Designing an antibody Fv against a bacterial GIY-YIG nuclease family protein

Target sequence: MDSARKKELKNAYKSKPVTGGICCIRCSGNQRLLIKATEDIESLRNRFNFAMVTKTCPDPSMRDEWAKYGGESFSFEVLEEIRKGEDQTEKEFSDDINDLYTMWLEKCQQCDLR

Starting Fv: VH: QVQLQESGPGLVAPSQSLSITCTVSGFSSSGDEMNWVRQPPGKGLEWLGMIRHRGRTVYNSALKSRLSISKDNSKSQVFLKMNSLHTDDTARYYCARSKLFVFHYWGQGTTLTVSS VL: DIVLTQSPASLSASVGETVTITCRASGNIDDWLAWYQQKQGKSPQLLVYSASNLADGVPSRFSGSGSGTQYSLKINSLQPEDFGSYYCQHDFNLPLTFGGGTKLEIK

Backbone model:
Amino acid sequence: MDSARKKELKNAYKSKPVTGGICCIRCSGNQRLLIKATEDIESLRNRFNFAMVTKTCPDPSMRDEWAKYGGESFSFEVLEEIRKGEDQTEKEFSDDINDLYTMWLEKCQQCDLR
Amino acid sequence: QVQLQESGPGLVAPSQSLSITCTVSGFSSSGDEMNWVRQPPGKGLEWLGMIRHRGRTVYNSALKSRLSISKDNSKSQVFLKMNSLHTDDTARYYCARSKLFVFHYWGQGTTLTVSS
Amino acid sequence: DIVLTQSPASLSASVGETVTITCRASGNIDDWLAWYQQKQGKSPQLLVYSASNLADGVPSRFSGSGSGTQYSLKINSLQPEDFGSYYCQHDFNLPLTFGGGTKLEIK
């Protein structure tokens, strides 16, 4: 691949930013936070919003909360954003997100142990 | 045992750049974050940003375009750089070490005055 | 961004009195709130984390409470060393933000 072609491909790639991160689904009825990692926050948000509009449980692990407290008790929140770097590989990006996920899980577990 | 000490230029003219160094002693863990926090005279605290053990940075969005945080592990130093200084950037600048985003250790702070 | 509103902005009290400082969050922060004390001319020091857990070495006359969007720091039987400024800080999400502070002065 020649230098001009490589530069052209790199410029096309730059026009498509991806923001991943750590999010949560909150149930206000029992104050549960379900921590979720994602490589695409907007995709995960759209799935949550669609679940709310269609009145379906946003995550199988929260079925009991859904049945008990109803959809009005559920919200989606972003805890931390991480943008994929220009030269970052998909694996490197996923690894960064997994590192953040582990930290956020530890933070939630520390609060539960109070 | 953890100690943090900031050093900086003291006085800088508007439109110029700031560079402050935080020298860290004591133990480091993979979960700890190094933060910069500023306090204008007689005012409250403002978080500027952090750098994690693995070098990833997060910045206060209001200042993101002017801030850069970096570190040199071999010298146990963390750096704050800020461009395009304004008189409103006059403040005491602290480095602080956090564990899971709670600030357990603070430096003494160093005062920056931005004035002609 | 989550905004923390502290009240009162300043407070005068005598040694031996009990005072309460409040911190209101613009959104639910799930008890992820810390309190710091800053004595005049000094760096902040952690008092409370996770809304109600006292940091090591903090006297038991300090206590934190609250949930959701409403939080308080209570100081029982004020001592001379308790005068200074107090700040709340949330750690629910990024960015981290502080309250505007409460200055506690001797009467």

Binder residues carry H: for the heavy chain or L: for the light chain, and target residues have no prefix. Numbering is sequential along each chain. All structures and outcomes are computed, not measured by experiment.

The site combines strands bearing R26, L33 and E77 to E80 with a helical stretch from D99 to C111 and the loop residue R114. At the start, H:R52 and H:R54 of CDR-H2 form salt bridges with E80 and D99, while H:L100 and H:F101 of CDR-H3 lie against the helix. In CDR-L1, L:N28 and L:D30 engage R26, and L:W32 spans L33 and the helix. In CDR-L3, L:D91 pairs with K107, L:F92 rests on R26, E77 and L79, and L:L94 makes a backbone hydrogen bond with L79. Each design is compared with the parent sequence, meaning the best one so far.

Problem 1. Claim: H:G31→N with H:R56→N makes a better binder than the starting sequence. Agree or disagree?

Solution. Agree, it is predicted to bind better. H:31 has no steady target contact before or after, and H:56 trades packing against I82 for a light touch on E80 and L100. These contacts do not explain the gain. Both mutations enter the parent sequence.

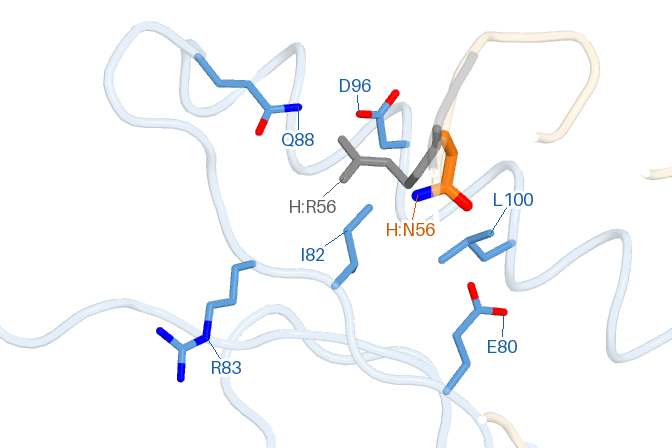
H:R56→N near E80, I82 and L100, with the old side chain gray, the new one orange and target residues blue. These views use one predicted model apiece and draw its polar contacts as dashes; the text follows the consensus of the predictions, so the two can differ.

Problem 2. Predict the consequence of L:S50→A with L:F92→L for target engagement.

Solution. Much weaker engagement is expected. L:50 loses its hydrogen bond to R114. Where the L:F92 ring lay against E77 and L79, leucine only grazes L79 and W104, and the pose shifts. Either loss could contribute, and neither mutation is kept.

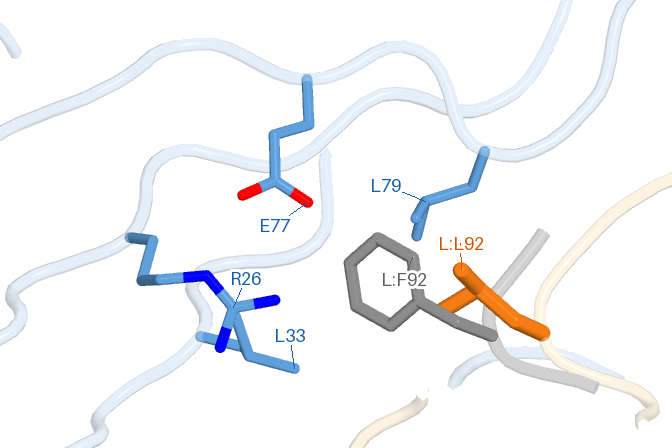
L:F92→L beside R26, L33, E77 and L79.

Problem 3. Choose one label for H:V58→L with H:L100→I: beneficial, detrimental, or neutral.

Solution. Detrimental, by prediction. H:58 stays at the fringe. Isoleucine at H:100 keeps packing against K107 and gains M103, but loses R114 and the backbone hydrogen bond to K107. Branching nearer the backbone may fit less well here. The parent sequence stays.

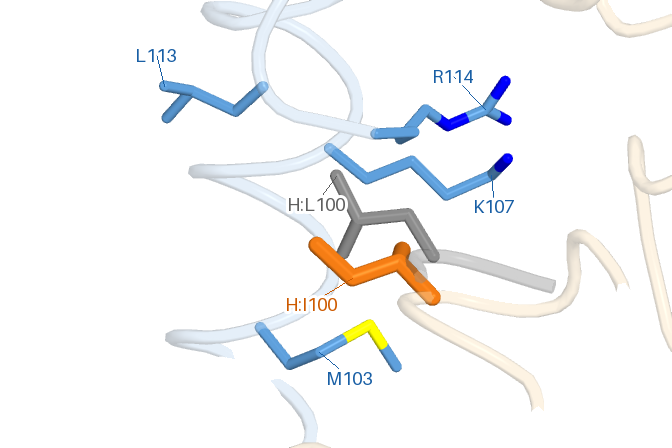
H:L100→I with M103, K107 and R114.

Problem 4. Imagine a design that differs from the parent sequence only by H:R54→L and L:N53→I. How would its affinity compare?

Solution. Predicted affinity is lower. H:54 exchanges its D99 salt bridge for packing against D96 and L100, and L:I53 newly reaches R114. Leucine cannot offset the charge of two aspartates, a plausible cost, though the mutations are not separated. Both are dropped.

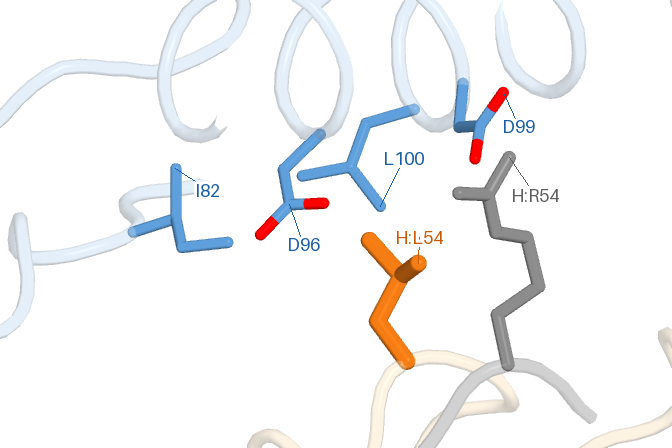
H:R54→L among I82, D96, D99 and L100.

Problem 5. With H:E33→K and H:R52→Y, would the binder lose grip on the target?

Solution. Yes, its modelled grip loosens greatly. Tyrosine at H:52 replaces the E80 salt bridge with a hydrogen bond and packing. H:33, previously without steady contact, just brushes E80 and M103. The pose shifts, and H:F101 leaves K107. Neither mutation is retained.

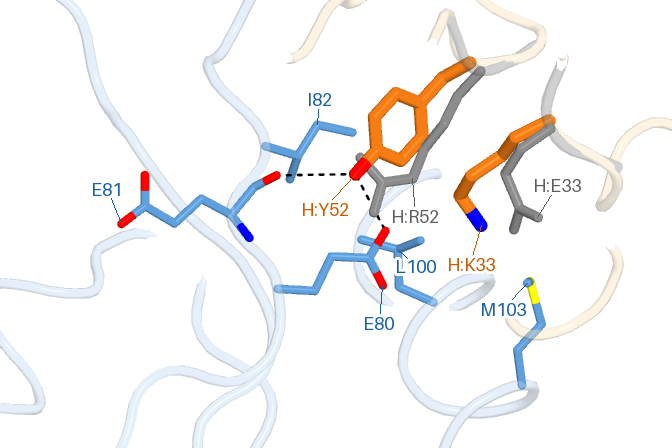
H:R52→Y and H:E33→K near E80, I82, L100 and M103, with the old binder laid onto the new pose.

Problem 6. Claim: H:V102→Q with L:W32→S improves on the parent sequence. Agree or disagree?

Solution. Disagree; predicted binding is about equal. L:32 gives up packing against K107 and C108 for a hydrogen bond to K107, while H:102 goes from grazing R114 to hydrogen bonding with Q110. New polar contacts may offset the missing ring, or the ring may contribute little. The parent sequence stands.

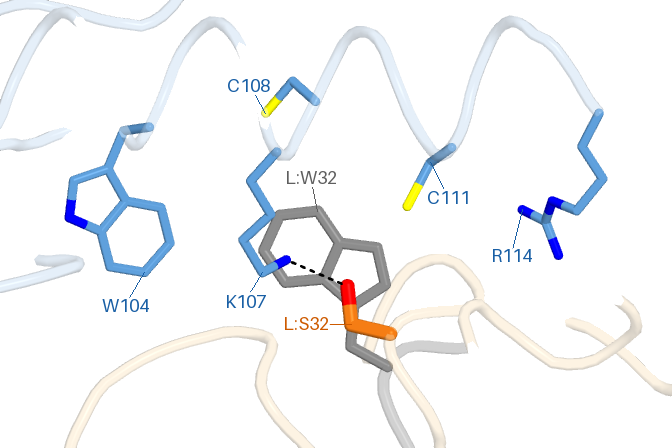
L:W32→S facing W104, K107, C108 and C111.

Problem 7. Predict the consequence of L:D91→Y for target engagement.

Solution. Essentially no change is expected. Salt bridges to K107 and R114 disappear, but tyrosine lies against K107 and preserves the backbone hydrogen bond to it. L:D31 also picks up R114. The charge at L:91 therefore seems replaceable, though the mutation is not adopted.

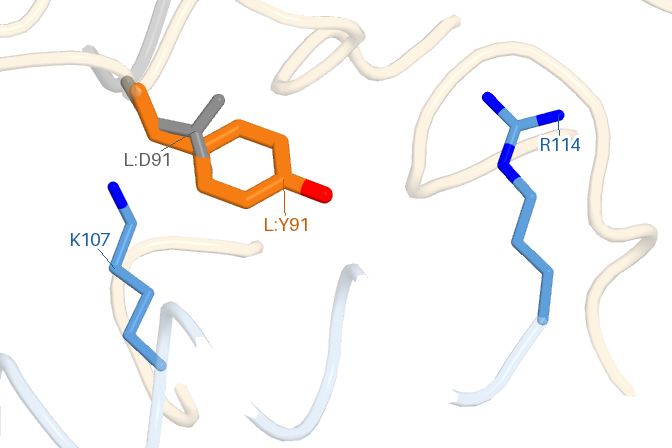
L:D91→Y beside K107 and R114.

Problem 8. Choose one label for L:S50→D with L:D91→Y: beneficial, detrimental, or neutral.

Solution. Neutral, as computed. L:Y91 again keeps the backbone bond to K107 without the salt bridges. L:D50 loses serine's hydrogen bond to R114 and finds no steady partner, despite its complementary charge. That bond appears dispensable. The parent sequence is unchanged.

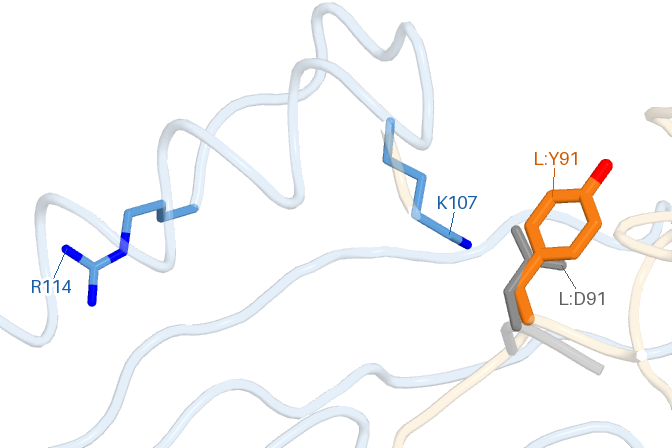
L:D91→Y in this design, with K107 and R114.

Problem 9. Imagine H:R52→Y as the only mutation. How would affinity compare with the parent sequence?

Solution. Predicted affinity is lower. Tyrosine hydrogen bonds to E80 and lies against E80, L100 and M103, but this apparently cannot replace arginine's salt bridge. H:K64 also comes near the like-charged R83. The drop is smaller than in design 5, suggesting that H:E33→K adds harm there. H:R52 stays.

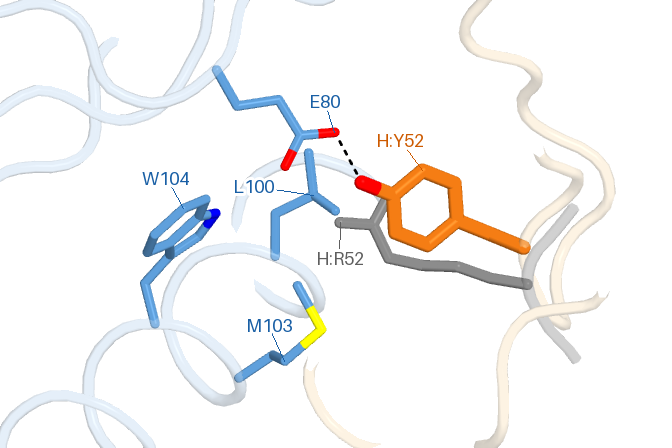
H:R52→Y with E80, L100, M103 and W104.

Problem 10. Would a design carrying H:R52→G and L:F92→Y lose grip?

Solution. Yes, its predicted grip is far looser. No reliable placement on the target emerges, so new contacts cannot be described. Glycine cannot reproduce the E80 salt bridge or M103 packing, while the effect of adding a hydroxyl to the ring by E77 and L79 remains unknown. Both mutations are discarded.

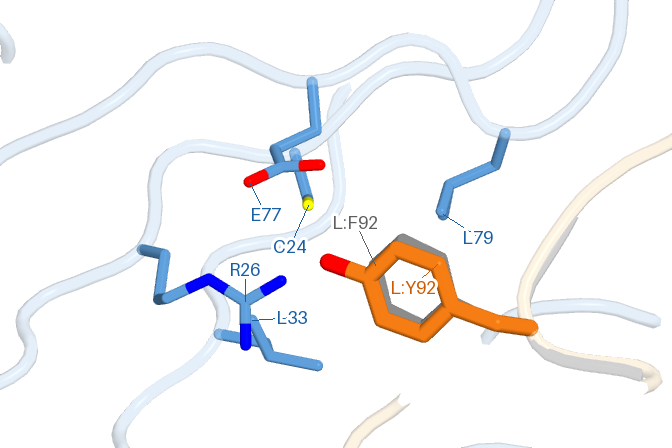
L:F92→Y laid onto the earlier design's pose, near R26, L33, E77 and L79.

Problem 11. Claim: L:D30→L gives a better binder than the parent sequence. Agree or disagree?

Solution. Disagree; it is predicted to bind worse. Leucine abandons the R26 salt bridge and settles against Q31 and L33. Nonpolar packing seems a poor substitute for a polar link to R26, and the mutation is left behind.

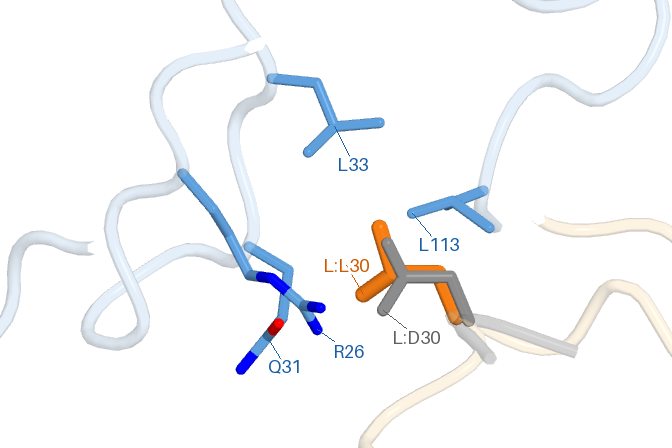
L:D30→L near R26, Q31 and L33.

Problem 12. Predict the consequence of L:D30→S for target engagement.

Solution. Stronger engagement is expected. Serine turns the R26 salt bridge into a hydrogen bond. Read alongside leucine, this suggests that R26 needs a polar partner here but not a charged one, perhaps because a small hydroxyl sheds water more cheaply than a carboxylate. L:S30 joins the parent sequence.

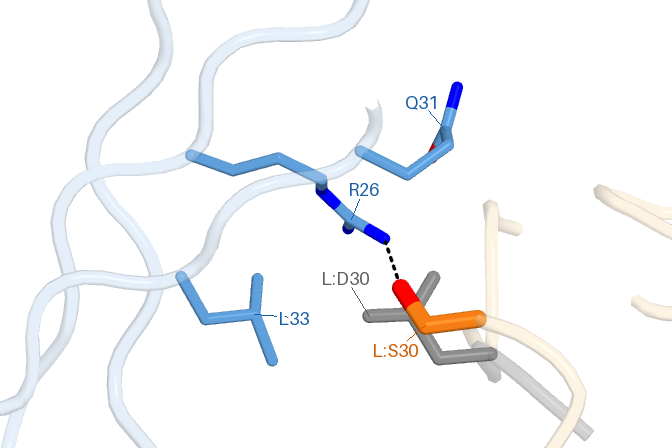
L:D30→S near R26, Q31 and L33.

Problem 13. Choose one label for H:R54→Y with L:S30→N: beneficial, detrimental, or neutral.

Solution. Detrimental, in the prediction. H:Y54 still touches D99 but forms no salt bridge, and L:N30 rests on L33 instead of bonding to R26. The losses echo designs 4 and 11, although their shares cannot be separated. Neither mutation is kept.

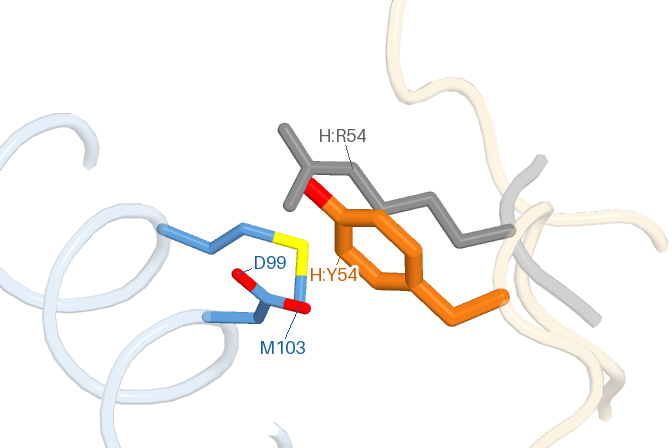
H:R54→Y beside D99 and M103.

Problem 14. Imagine the parent sequence with H:L100→T and L:F92→K. How would its affinity compare?

Solution. Computed affinity is far lower. H:T100 keeps the backbone bond to K107 but loses R114. L:F92 covered R26, L33, E77 and L79, whereas lysine hardly reaches E77 and W104. The pose shifts, and H:F101 comes off W104 and K107. A flexible, charged chain probably suits the ring's partly nonpolar patch poorly. The parent sequence remains.

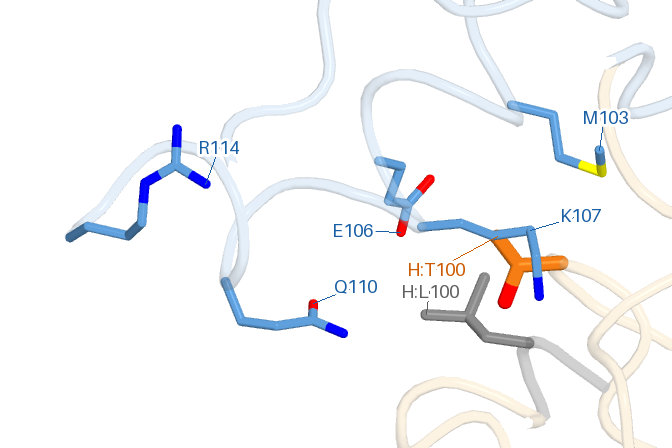
H:L100→T with M103, E106, K107 and R114.

Problem 15. If H:N31→H and H:N56→M were made, would the binder lose grip?

Solution. No, its modelled grip stays about the same. Both asparagines only skimmed the target. Histidine now hydrogen bonds to E106 and methionine lies against D96 and L100, but packing around R114 is lost elsewhere, possibly cancelling the gains. The asparagines stay.

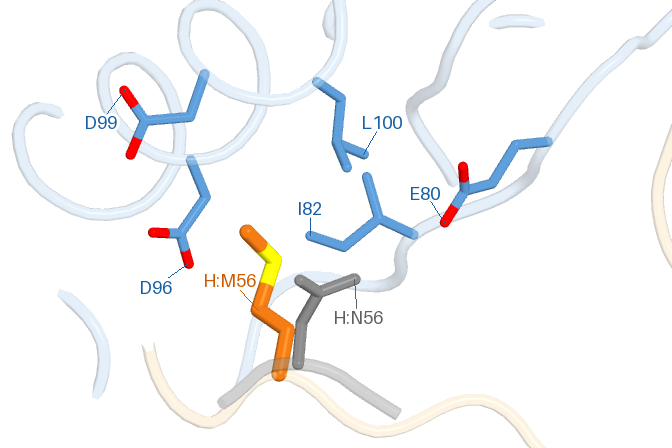
H:N56→M among E80, I82, D96 and L100.

Problem 16. Claim: L:W32→F with L:N93→S binds better than the parent sequence. Agree or disagree?

Solution. Agree, predicted binding improves. The smaller ring at L:32 keeps K107 and C108, releases L33 and W104, and gains C111. L:S93 still touches L79 but loses the hydrogen bond to the V78 backbone. Smaller side chains may seat more comfortably, but neither mutation can be credited alone. Both are carried forward.

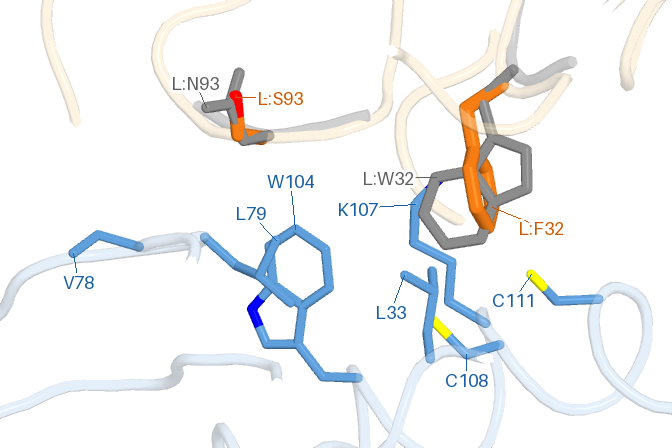
L:W32→F and L:N93→S with V78, L79, K107, C108 and C111.

Problem 17. Predict the consequence of H:L100→Q with L:F32→L for target engagement.

Solution. Little change is expected. H:Q100 stays against K107, exchanging the backbone bond there for a hydrogen bond to Q110. L:L32 holds C111 but loses K107 and C108. As in design 6, a bond to Q110 may compensate for reduced packing at L:32. Neither mutation is adopted.

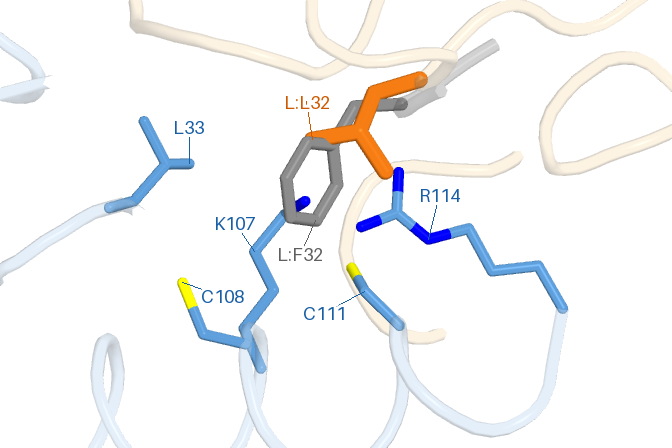
L:F32→L facing K107, C108 and C111.

Problem 18. Choose one label for L:S30→T with L:F92→L: beneficial, detrimental, or neutral.

Solution. Strongly detrimental, by prediction. L:T30 preserves its hydrogen bond to R26, although L:N28 loses one. Leucine at L:92 retains L79 but gives up R26, L33 and E77, making the missing ring the likelier cause. Both mutations are dropped.

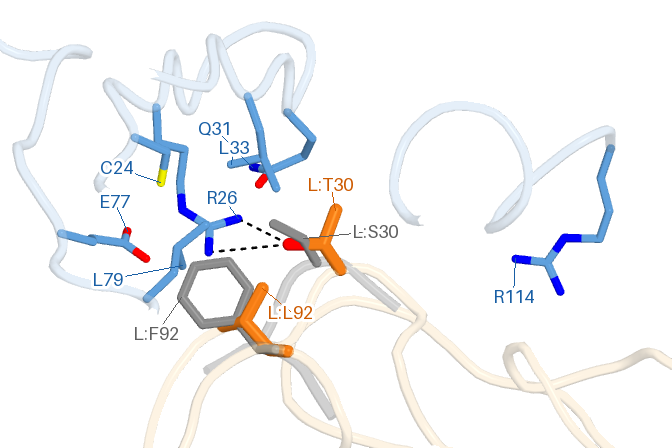
L:F92→L and L:S30→T near R26, L33, E77 and L79.

The best overall is design 16, which carries H:G31→N, H:R56→N, L:D30→S, L:W32→F and L:N93→S and is predicted to bind far better than the start.

Final Fv: VH: QVQLQESGPGLVAPSQSLSITCTVSGFSSSNDEMNWVRQPPGKGLEWLGMIRHRGNTVYNSALKSRLSISKDNSKSQVFLKMNSLHTDDTARYYCARSKLFVFHYWGQGTTLTVSS VL: DIVLTQSPASLSASVGETVTITCRASGNISDFLAWYQQKQGKSPQLLVYSASNLADGVPSRFSGSGSGTQYSLKINSLQPEDFGSYYCQHDFSLPLTFGGGTKLEIK

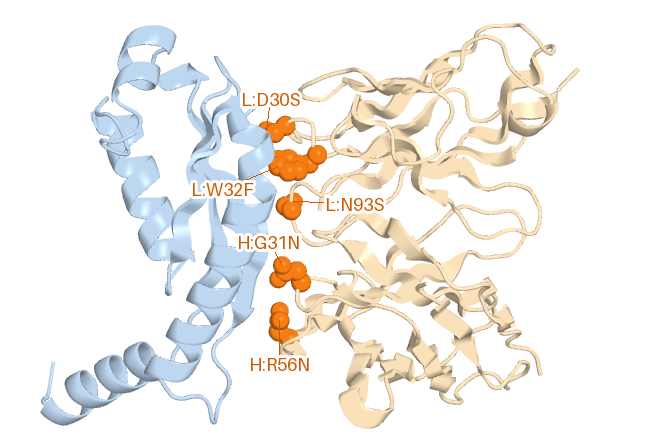
The final complex, with the target pale blue, the binder pale orange and side chains that differ from the start as orange spheres.

Along the target's strands, the predictions favor phenylalanine at L:92, covering R26, L33, E77 and L79. Every design replacing it fares far worse, though each also has a second mutation. They favor a small polar residue at L:30 that hydrogen bonds to R26, with serine the best tried. On the acidic side, they favor arginines at H:52 and H:54 for E80 and D99, with only H:52 tested alone.

At the helix, the favored design surrounds K107 with H:L100, H:F101, L:F32 and the backbone of L:91. This region seems more forgiving: L:91 accepts tyrosine, and L:32 accepts smaller residues when paired with a CDR-H3 glutamine that reaches Q110. The predictions argue against removing the L:92 ring, exchanging polar links to R26, E80 or D99 for packing, and, less certainly, placing isoleucine or threonine at H:100.